The surface this binder covers lies on a 2Fe-2S iron-sulfur cluster-binding protein from Mycobacteriaceae. It combines loops carrying exposed hydrophobic side chains, strands bearing two tryptophans, and a helical stretch with leucines and an arginine.

Target sequence: MTGPERGAAPVTHSVEVEPRGIILNAYDGEAIMGAAQRCGFHWPTLCNGDGTCSICWVEVKAGEQHLSPMQDGERETLELLSVRLRAGRAIRLACQARVEGDITVWKAGVRPRTAEEAERADVVDEPLAPGI

The starting design is a 63-residue minibinder: DIEEVLKNPKYRGPVEDMEETVDQYREVLKRDDDDDDDDIEEDVERYRRRLIRIIIRKYDEDS

Predicted starting complex, target first:
Amino acid sequence: MTGPERGAAPVTHSVEVEPRGIILNAYDGEAIMGAAQRCGFHWPTLCNGDGTCSICWVEVKAGEQHLSPMQDGERETLELLSVRLRAGRAIRLACQARVEGDITVWKAGVRPRTAEEAERADVVDEPLAPGI
Amino acid sequence: DIEEVLKNPKYRGPVEDMEETVDQYREVLKRDDDDDDDDIEEDVERYRRRLIRIIIRKYDEDS
């Protein structure tokens, strides 16, 4: 069944995650970390995408021009990383940078979820009780 | 204070992710750097302390 040409077909981009060599398919405009999570991968994070903890940071090895412009909040959070780390490197927050073309990034700790993590993520990601 | 956070299973994963990210930070600094290992470890420890403060603040807000 071919239905991707019905005017809402998603464009996808390749996100290569070194050093493990993981290849993700990201929807156009999808955050790097969001694409990883949708594809079933664990991405190191504390703030779950709020853009305040910096833990999700990546080094962009190729395709920096294919990422959405950095906003002031992301820039401020990246100052948690020292100038020594950032100098001469393209550093972005994976939860904030949206994918608009093929990219290659370097991030330790990205891996497929374990069965236990998939169960825990379902329990933790489900809100306490709806309507509380 | 970090020990109190580790008692909460909601935060065990985030602490592990923090530690892996600190290791990443150290590895990147060692890759291209002629700096002394002591200077690198000072930078790494400062970053770790900043992350620990964020974790503790988030834990306190959840309490």

Every structure and binding outcome described here is computed, not measured. The binder lays its second helix across the target's Pro44, Trp57, Trp106 and Leu85, while its third helix runs past the target's Leu46, Ser54 and Leu80. Each variant is compared with the parent, the best design so far, and replacements always refer to the binder.

Following Q24R and Y47D, the complex is predicted to be less stable. In the second helix, Arg24 gains a salt bridge to the target's Glu59 but gives up glutamine's contacts with Lys107 and Ala108. In the third, the short, charged Asp47 loses tyrosine's hydrogen bond to the target's Ser54 and most of its packing against Leu80 and Leu81. Either replacement could be responsible.

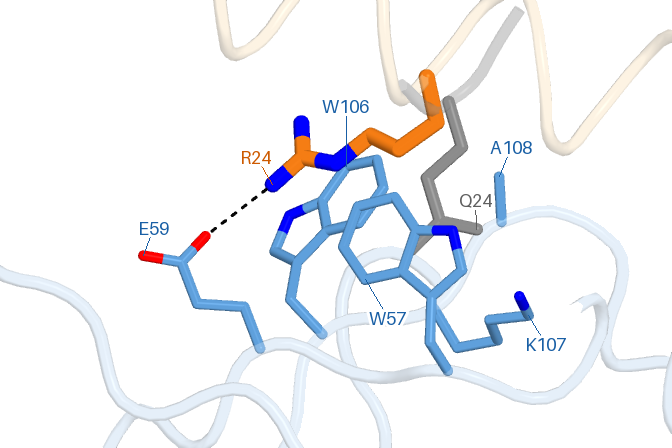
Q24R, with the old side chain in gray, the new one in orange, and the target's Trp57, Glu59, Trp106, Lys107 and Ala108 in blue. These views use one predicted model apiece and draw its polar contacts as dashes; the discussion ignores those that don't recur across predictions.

My read on Y11Q with E20D is probably no real difference in predicted affinity. Binder position 11 has no lasting contact either way. The shorter Asp20 still rests on the target's Gly109 but drops the hydrogen bond to its backbone, which suggests that this bond is dispensable. The parent stays.

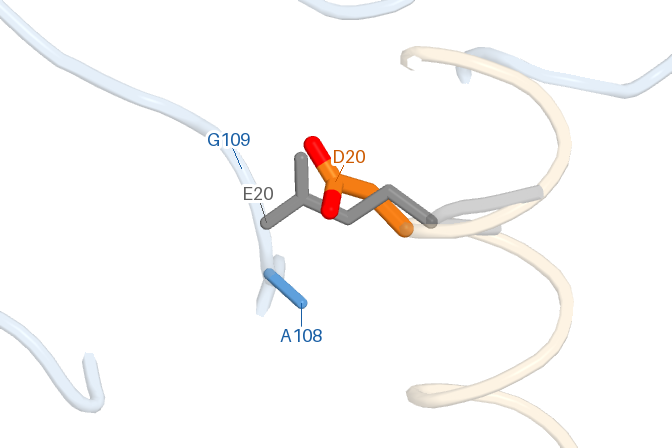
E20D beside the target's Ala108 and Gly109.

Our model suggests that Y11V with T21W hinders recognition of the target. Position 11 remains out of contact. The binder's Thr21 packs against the target's Ile55 and Trp57 and hydrogen-bonds to the Ile55 backbone, whereas tryptophan loses that bond and spreads onto Pro44 and Leu46. The binder shifts and its Asp17 loses contacts, so the ring may be too bulky here.

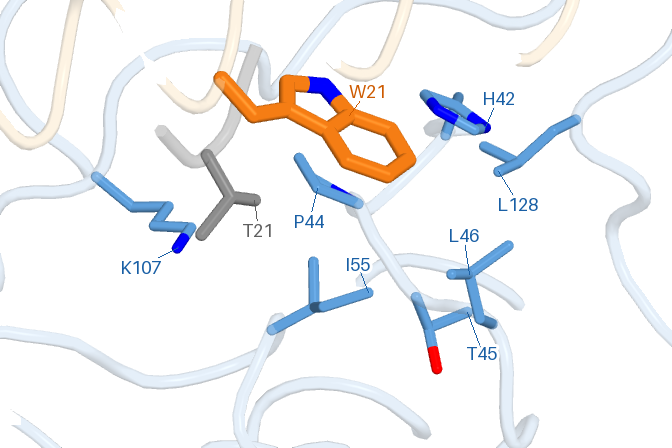
T21W among the target's Pro44, Leu46 and Ile55.

V28I with I54M probably leaves the binder holding the modelled target just as tightly. Ile28 keeps valine's contacts with the target's Leu85, Arg89 and Trp106 and adds Trp57. Met54 stays on the target's Cys53 but leaves Leu46. Both positions remain hydrophobic, and neither replacement is retained.

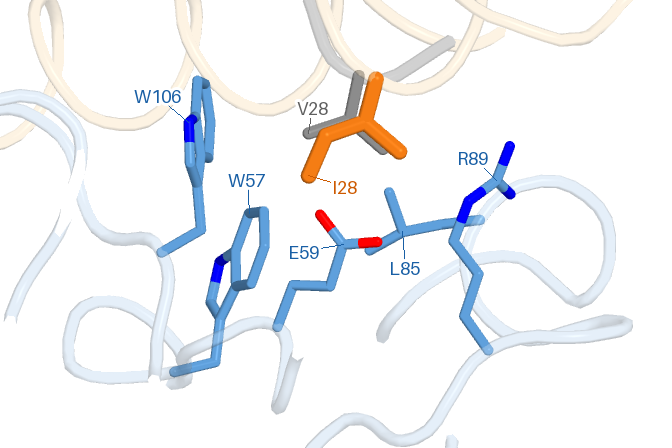
V28I near the target's Trp57, Leu85, Arg89 and Trp106.

With D17Y, the predicted complex is less stable. The binder's Asp17 hydrogen-bonds to the target's His42 and the Thr45 backbone and packs on Pro44, while tyrosine only leans on His42. This lone replacement suggests that a compact hydrogen-bond acceptor suits the loop better than an aromatic ring.

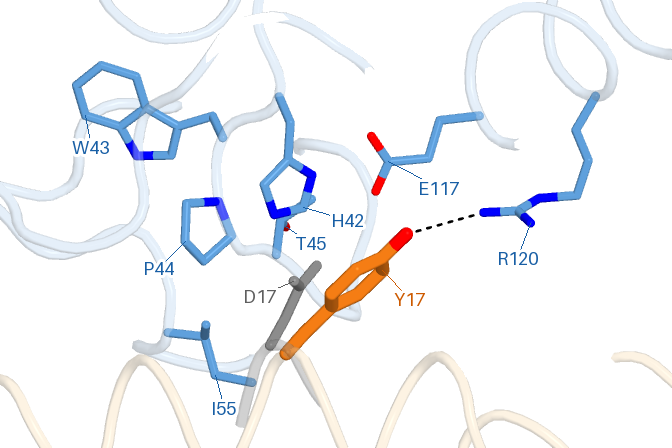
D17Y at the target's His42, Pro44 and Thr45.

For D35E with Y47R, I read the prediction as a probable loss in affinity. In the binder's loop, Glu35 has aspartate's charge yet loses its salt bridge to the target's Arg84. Arg47 still hydrogen-bonds to the target's Ser54 and touches Leu81, but no longer covers Leu80. Both losses may contribute.

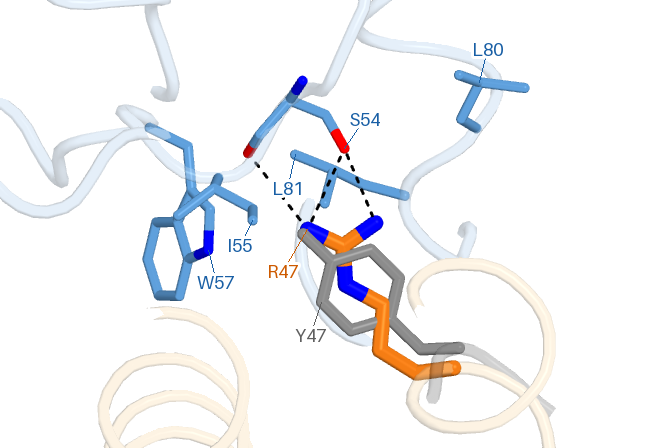
Y47R near the target's Ser54, Leu80 and Leu81.

The model indicates that R12K with L51F impairs recognition. Binder position 12 stays clear of the target. Leu51 touches only the target's Ile55, and phenylalanine adds Leu46 and Ser54, but the binder's Tyr47 loses its contacts with the Ser54 side chain and Leu80. The larger ring may gain its contacts at a neighbor's expense.

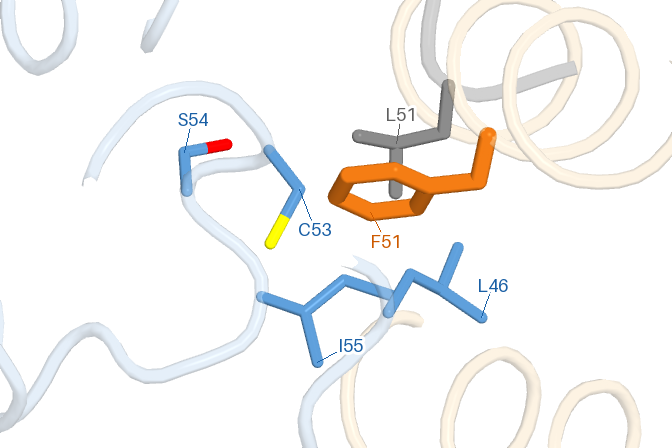
L51F beside the target's Leu46, Ser54 and Ile55.

V28I with I54R is expected to leave binding about as tight as the parent's. Ile28 again reaches the target's Trp57, this time losing Trp106. Arg54 trades packing on the target's Leu46 for hydrogen bonds to Thr52 while keeping Cys53. A long, flexible polar side chain thus seems tolerable at 54, but the parent is unchanged.

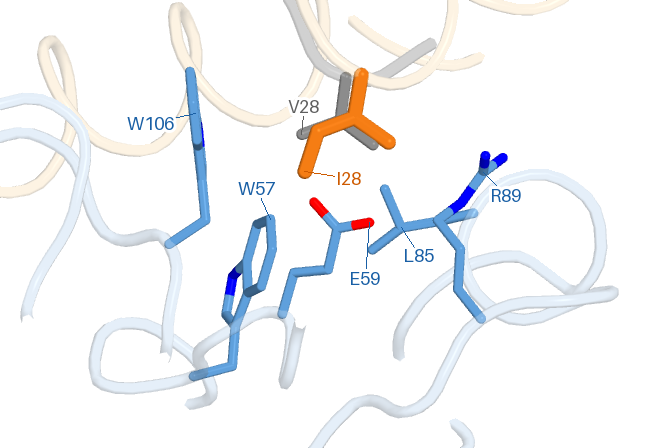
V28I with the target's Trp57, Leu85, Arg89 and Trp106.

Following T21I and Y47A, the complex is predicted to be far less stable. No reliable pose emerges, so we can reason only from the parent. Isoleucine lacks the hydroxyl that Thr21 can offer the target's Ile55 backbone, and alanine removes the ring lying on the target's Leu80 and Leu81. Weakening both helices' footholds at once may be too much.

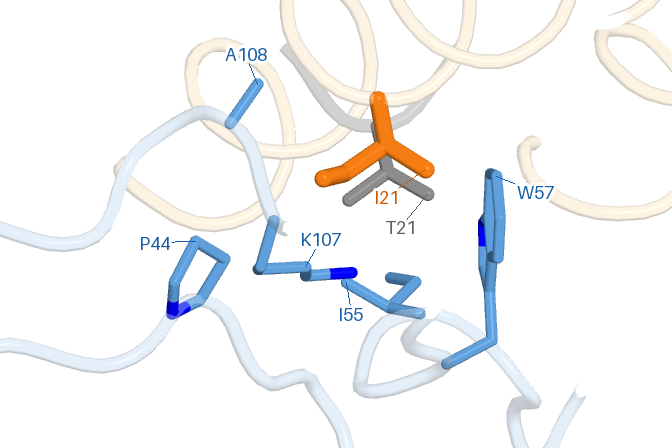
T21I with the target's Pro44, Ile55 and Trp57.

My read on E27P with I55K is probably a large loss in predicted affinity. Again the binder cannot be placed with confidence. Proline may disrupt the second helix where Glu27 meets the target's Trp106, and lysine brings a charge where the binder's Ile55 packs against the target's Leu46. We cannot separate these effects.

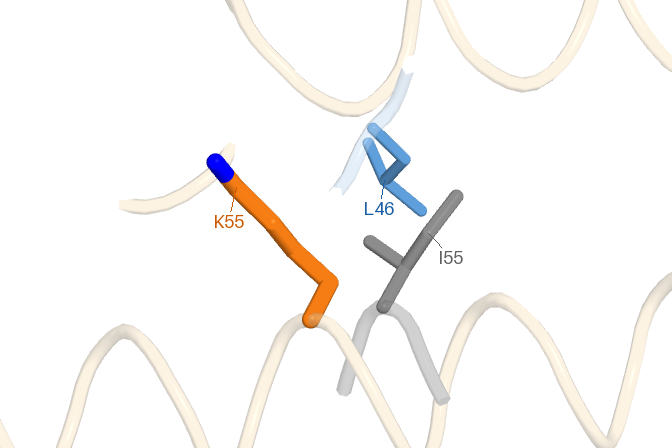
I55K beside the target's Leu46.

Our model suggests that Q24V with R31D hinders recognition. Val24 keeps packing on the target's Trp57, Trp106 and Ala108 but loses Lys107. Asp31 forfeits arginine's salt bridge to the target's Glu59. Reversing the charge near that acid is a plausible cost, although it is not tested alone.

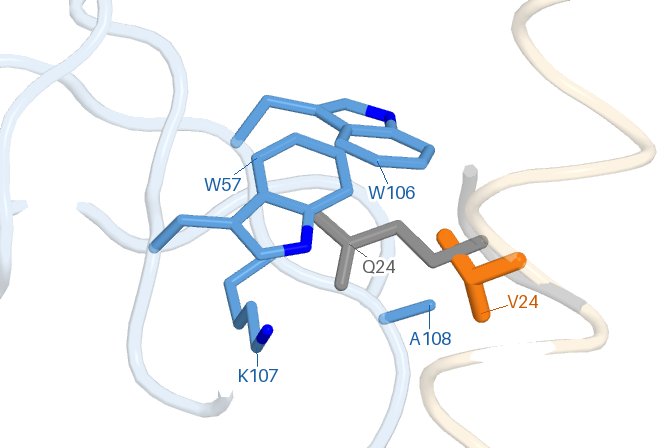
Q24V among the target's Trp57, Trp106, Lys107 and Ala108.

T21N with D43E probably leaves the binder attached less tightly in the model. Asn21 exchanges the bond to the target's Ile55 backbone for bonds to Trp57 and Lys107, and the binder's Asp17 loses its bond to the target's Thr45. Glu43 preserves aspartate's links to the target's Ser82 and Arg84. The contacts point tentatively toward position 21.

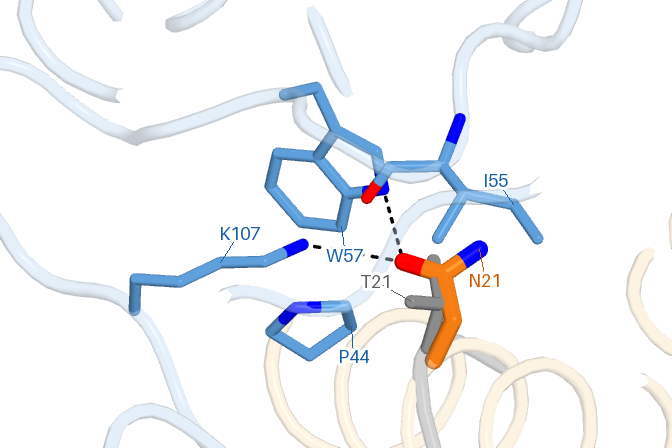
T21N near the target's Ile55, Trp57 and Lys107.

With L29I and Y47L, the computed complex is less stable. Ile29 packs on the target's Arg84 and Leu85 as leucine does. Leu47 keeps the target's Leu81 but loses Leu80 and cannot hydrogen-bond to Ser54. Hydrophobicity alone seems a poor substitute for tyrosine's reach and hydroxyl.

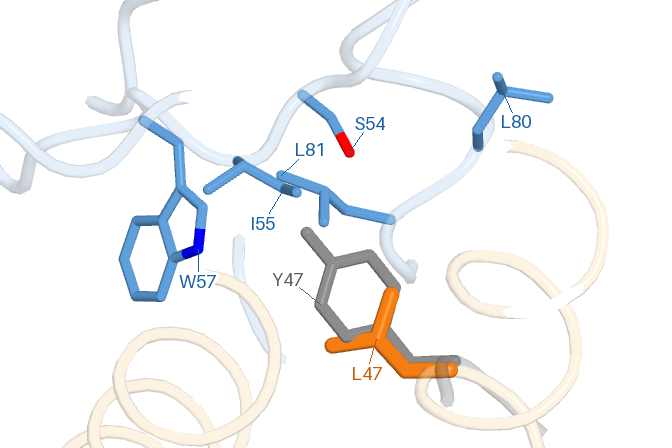
Y47L near the target's Ser54, Leu80 and Leu81.

For D39E with I54M, my read is probably a gain in predicted affinity. In the third helix, Glu39 only grazes the target's Arg84, as aspartate does. Met54 keeps the target's Cys53 and exchanges Leu46 for Leu80. That new packing may help, but I54M brings no gain when paired with V28I, so we cannot credit it alone. This variant becomes the parent.

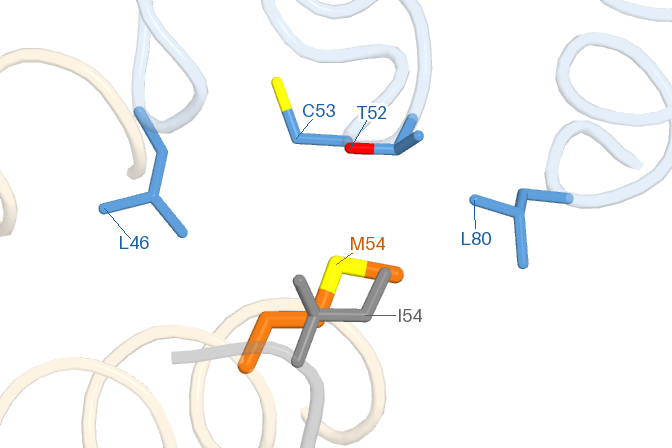
I54M among the target's Leu46, Cys53 and Leu80.

The model suggests that V28M with R50K has little effect on recognition. Met28 moves from the target's Leu85 and Trp106 to Trp57 and Glu59, staying on Arg89. Lys50 preserves arginine's hydrogen bond to the target's Leu80 backbone. Both positions appear to allow some latitude, and the parent stands.

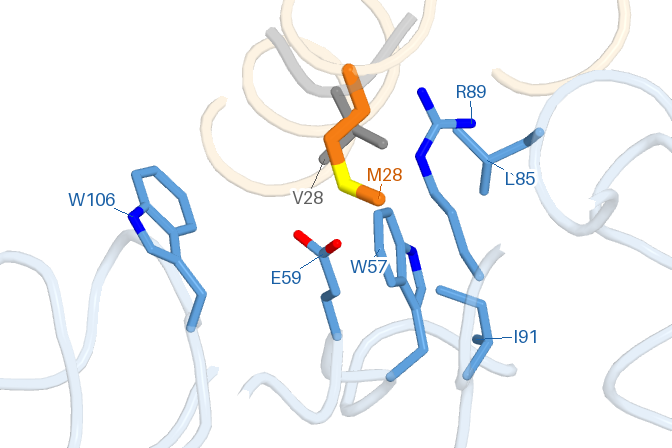
V28M among the target's Trp57, Glu59, Leu85, Arg89 and Trp106.

M54W is expected to leave the binder holding the target less tightly. Tryptophan leaves the target's Leu80 and adds Leu46, Cys47 and Thr52, including a backbone hydrogen bond to Thr52. Meanwhile the binder's Thr21, Tyr47 and Lys58 each lose a contact. A broad, rigid ring apparently fits less well here than a flexible chain, however much it touches.

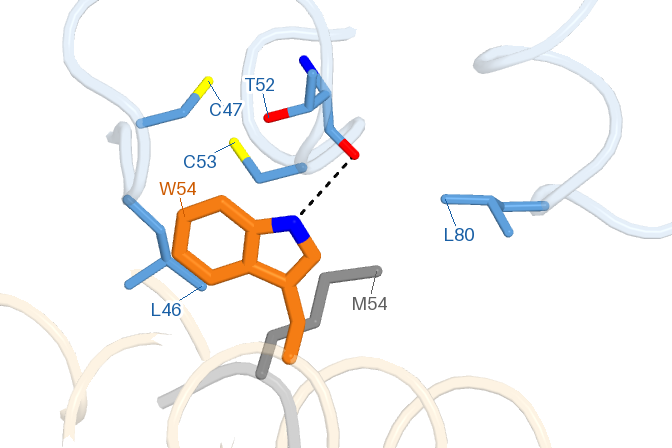
M54W against the target's Leu46, Cys47, Thr52, Cys53 and Leu80.

Following Q24G and E61P, the complex is predicted to be more stable. Gly24 gives up glutamine's hydrogen bonds to the target's Trp106 and Lys107 and nearly all its packing, while binder position 61, in a loop, has no lasting contact before or after. The binder's Thr21 gains a hydrogen bond to the target's Trp57, and its Lys58 gains one to the target's Leu46 backbone. Removing a side chain may let the helix settle, but the contacts do not clearly explain the gain. Both replacements pass into the new parent.

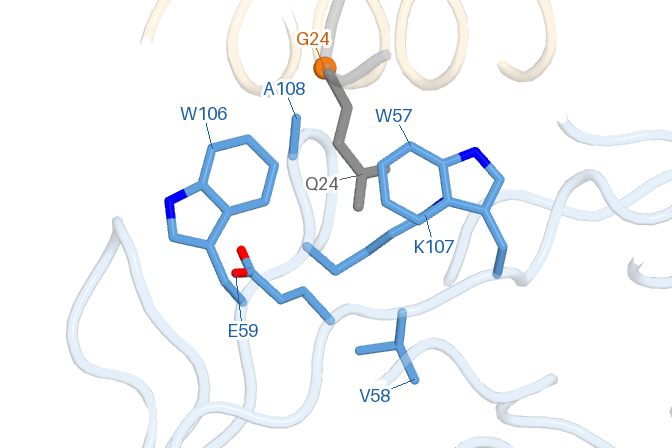
Q24G facing the target's Trp57, Trp106, Lys107 and Ala108.

I read E27F with D43G as a probable large loss in predicted affinity. There is no trustworthy pose to inspect. Glycine removes the acid that binds the target's Ser82 and Arg84 and may loosen the third helix, while phenylalanine replaces the glutamate resting on the target's Trp106. Either could matter.

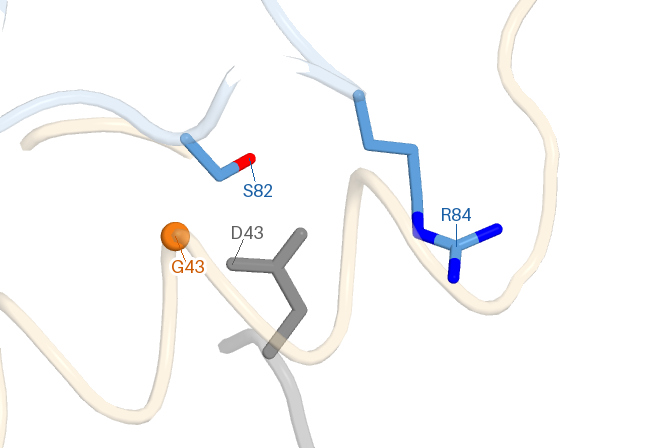
D43G, laid onto the parent's pose, near the target's Ser82 and Arg84.

Our model suggests that Y25M enhances recognition of the target. Methionine gives up tyrosine's hydrogen bonds to the target's Ser82 and its packing on Trp57, and lies against Leu81, Ser82 and Leu85. The binder's Tyr47 also regains its contact with the target's Leu80. The gain belongs to this single replacement, perhaps because a flexible nonpolar chain fits between the leucines more comfortably. It is carried forward.

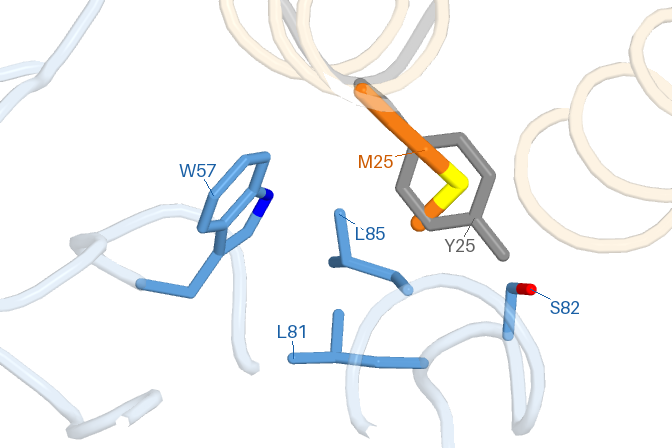
Y25M among the target's Trp57, Leu81, Ser82 and Leu85.

The best design therefore carries Q24G, Y25M, D39E, I54M and E61P. It is predicted to bind far better than the starting design, with a confidently modelled interface.

Final sequence: DIEEVLKNPKYRGPVEDMEETVDGMREVLKRDDDDDDDEIEEDVERYRRRLIRMIIRKYDPDS

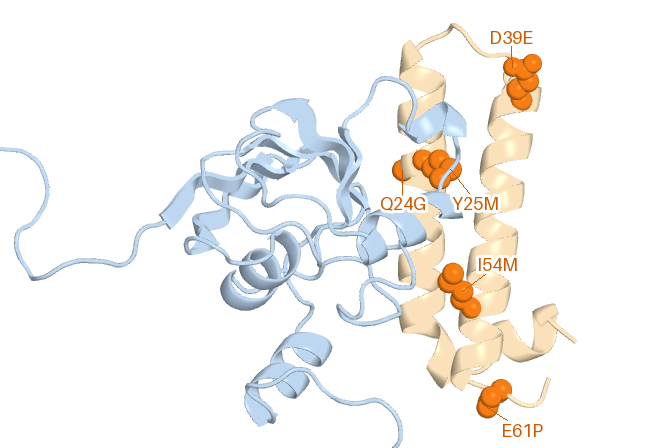
The whole final complex, with the target in pale blue, the binder in pale orange and the side chains that differ from the start as orange spheres.

For this target, the predictions favor well-fitted nonpolar packing bordered by polar contacts. On the binder's second helix, they favor aspartate at 17 for the target's His42 and Thr45, a small hydroxyl-bearing threonine at 21 for its Ile55, and methionine at 25 for its Leu81 and Leu85. Position 28 accepts several aliphatic side chains, and glycine at 24 does well, at least alongside Pro61. On the third helix, they favor tyrosine at 47, a flexible chain such as methionine at 54, and aliphatic residues at 51 and 55. The binder's acids at 32, 35, 39 and 43 face the target's Arg89 and Arg84, and its Arg31 pairs with the target's Glu59.

The predictions argue directly against tyrosine at binder position 17 and tryptophan at 54. From paired replacements, and so less certainly, they also discourage large rings at 21 and 51, replacing Tyr47 or Glu27, reversing the charge at 31, placing lysine at 55 and removing the acid at 43.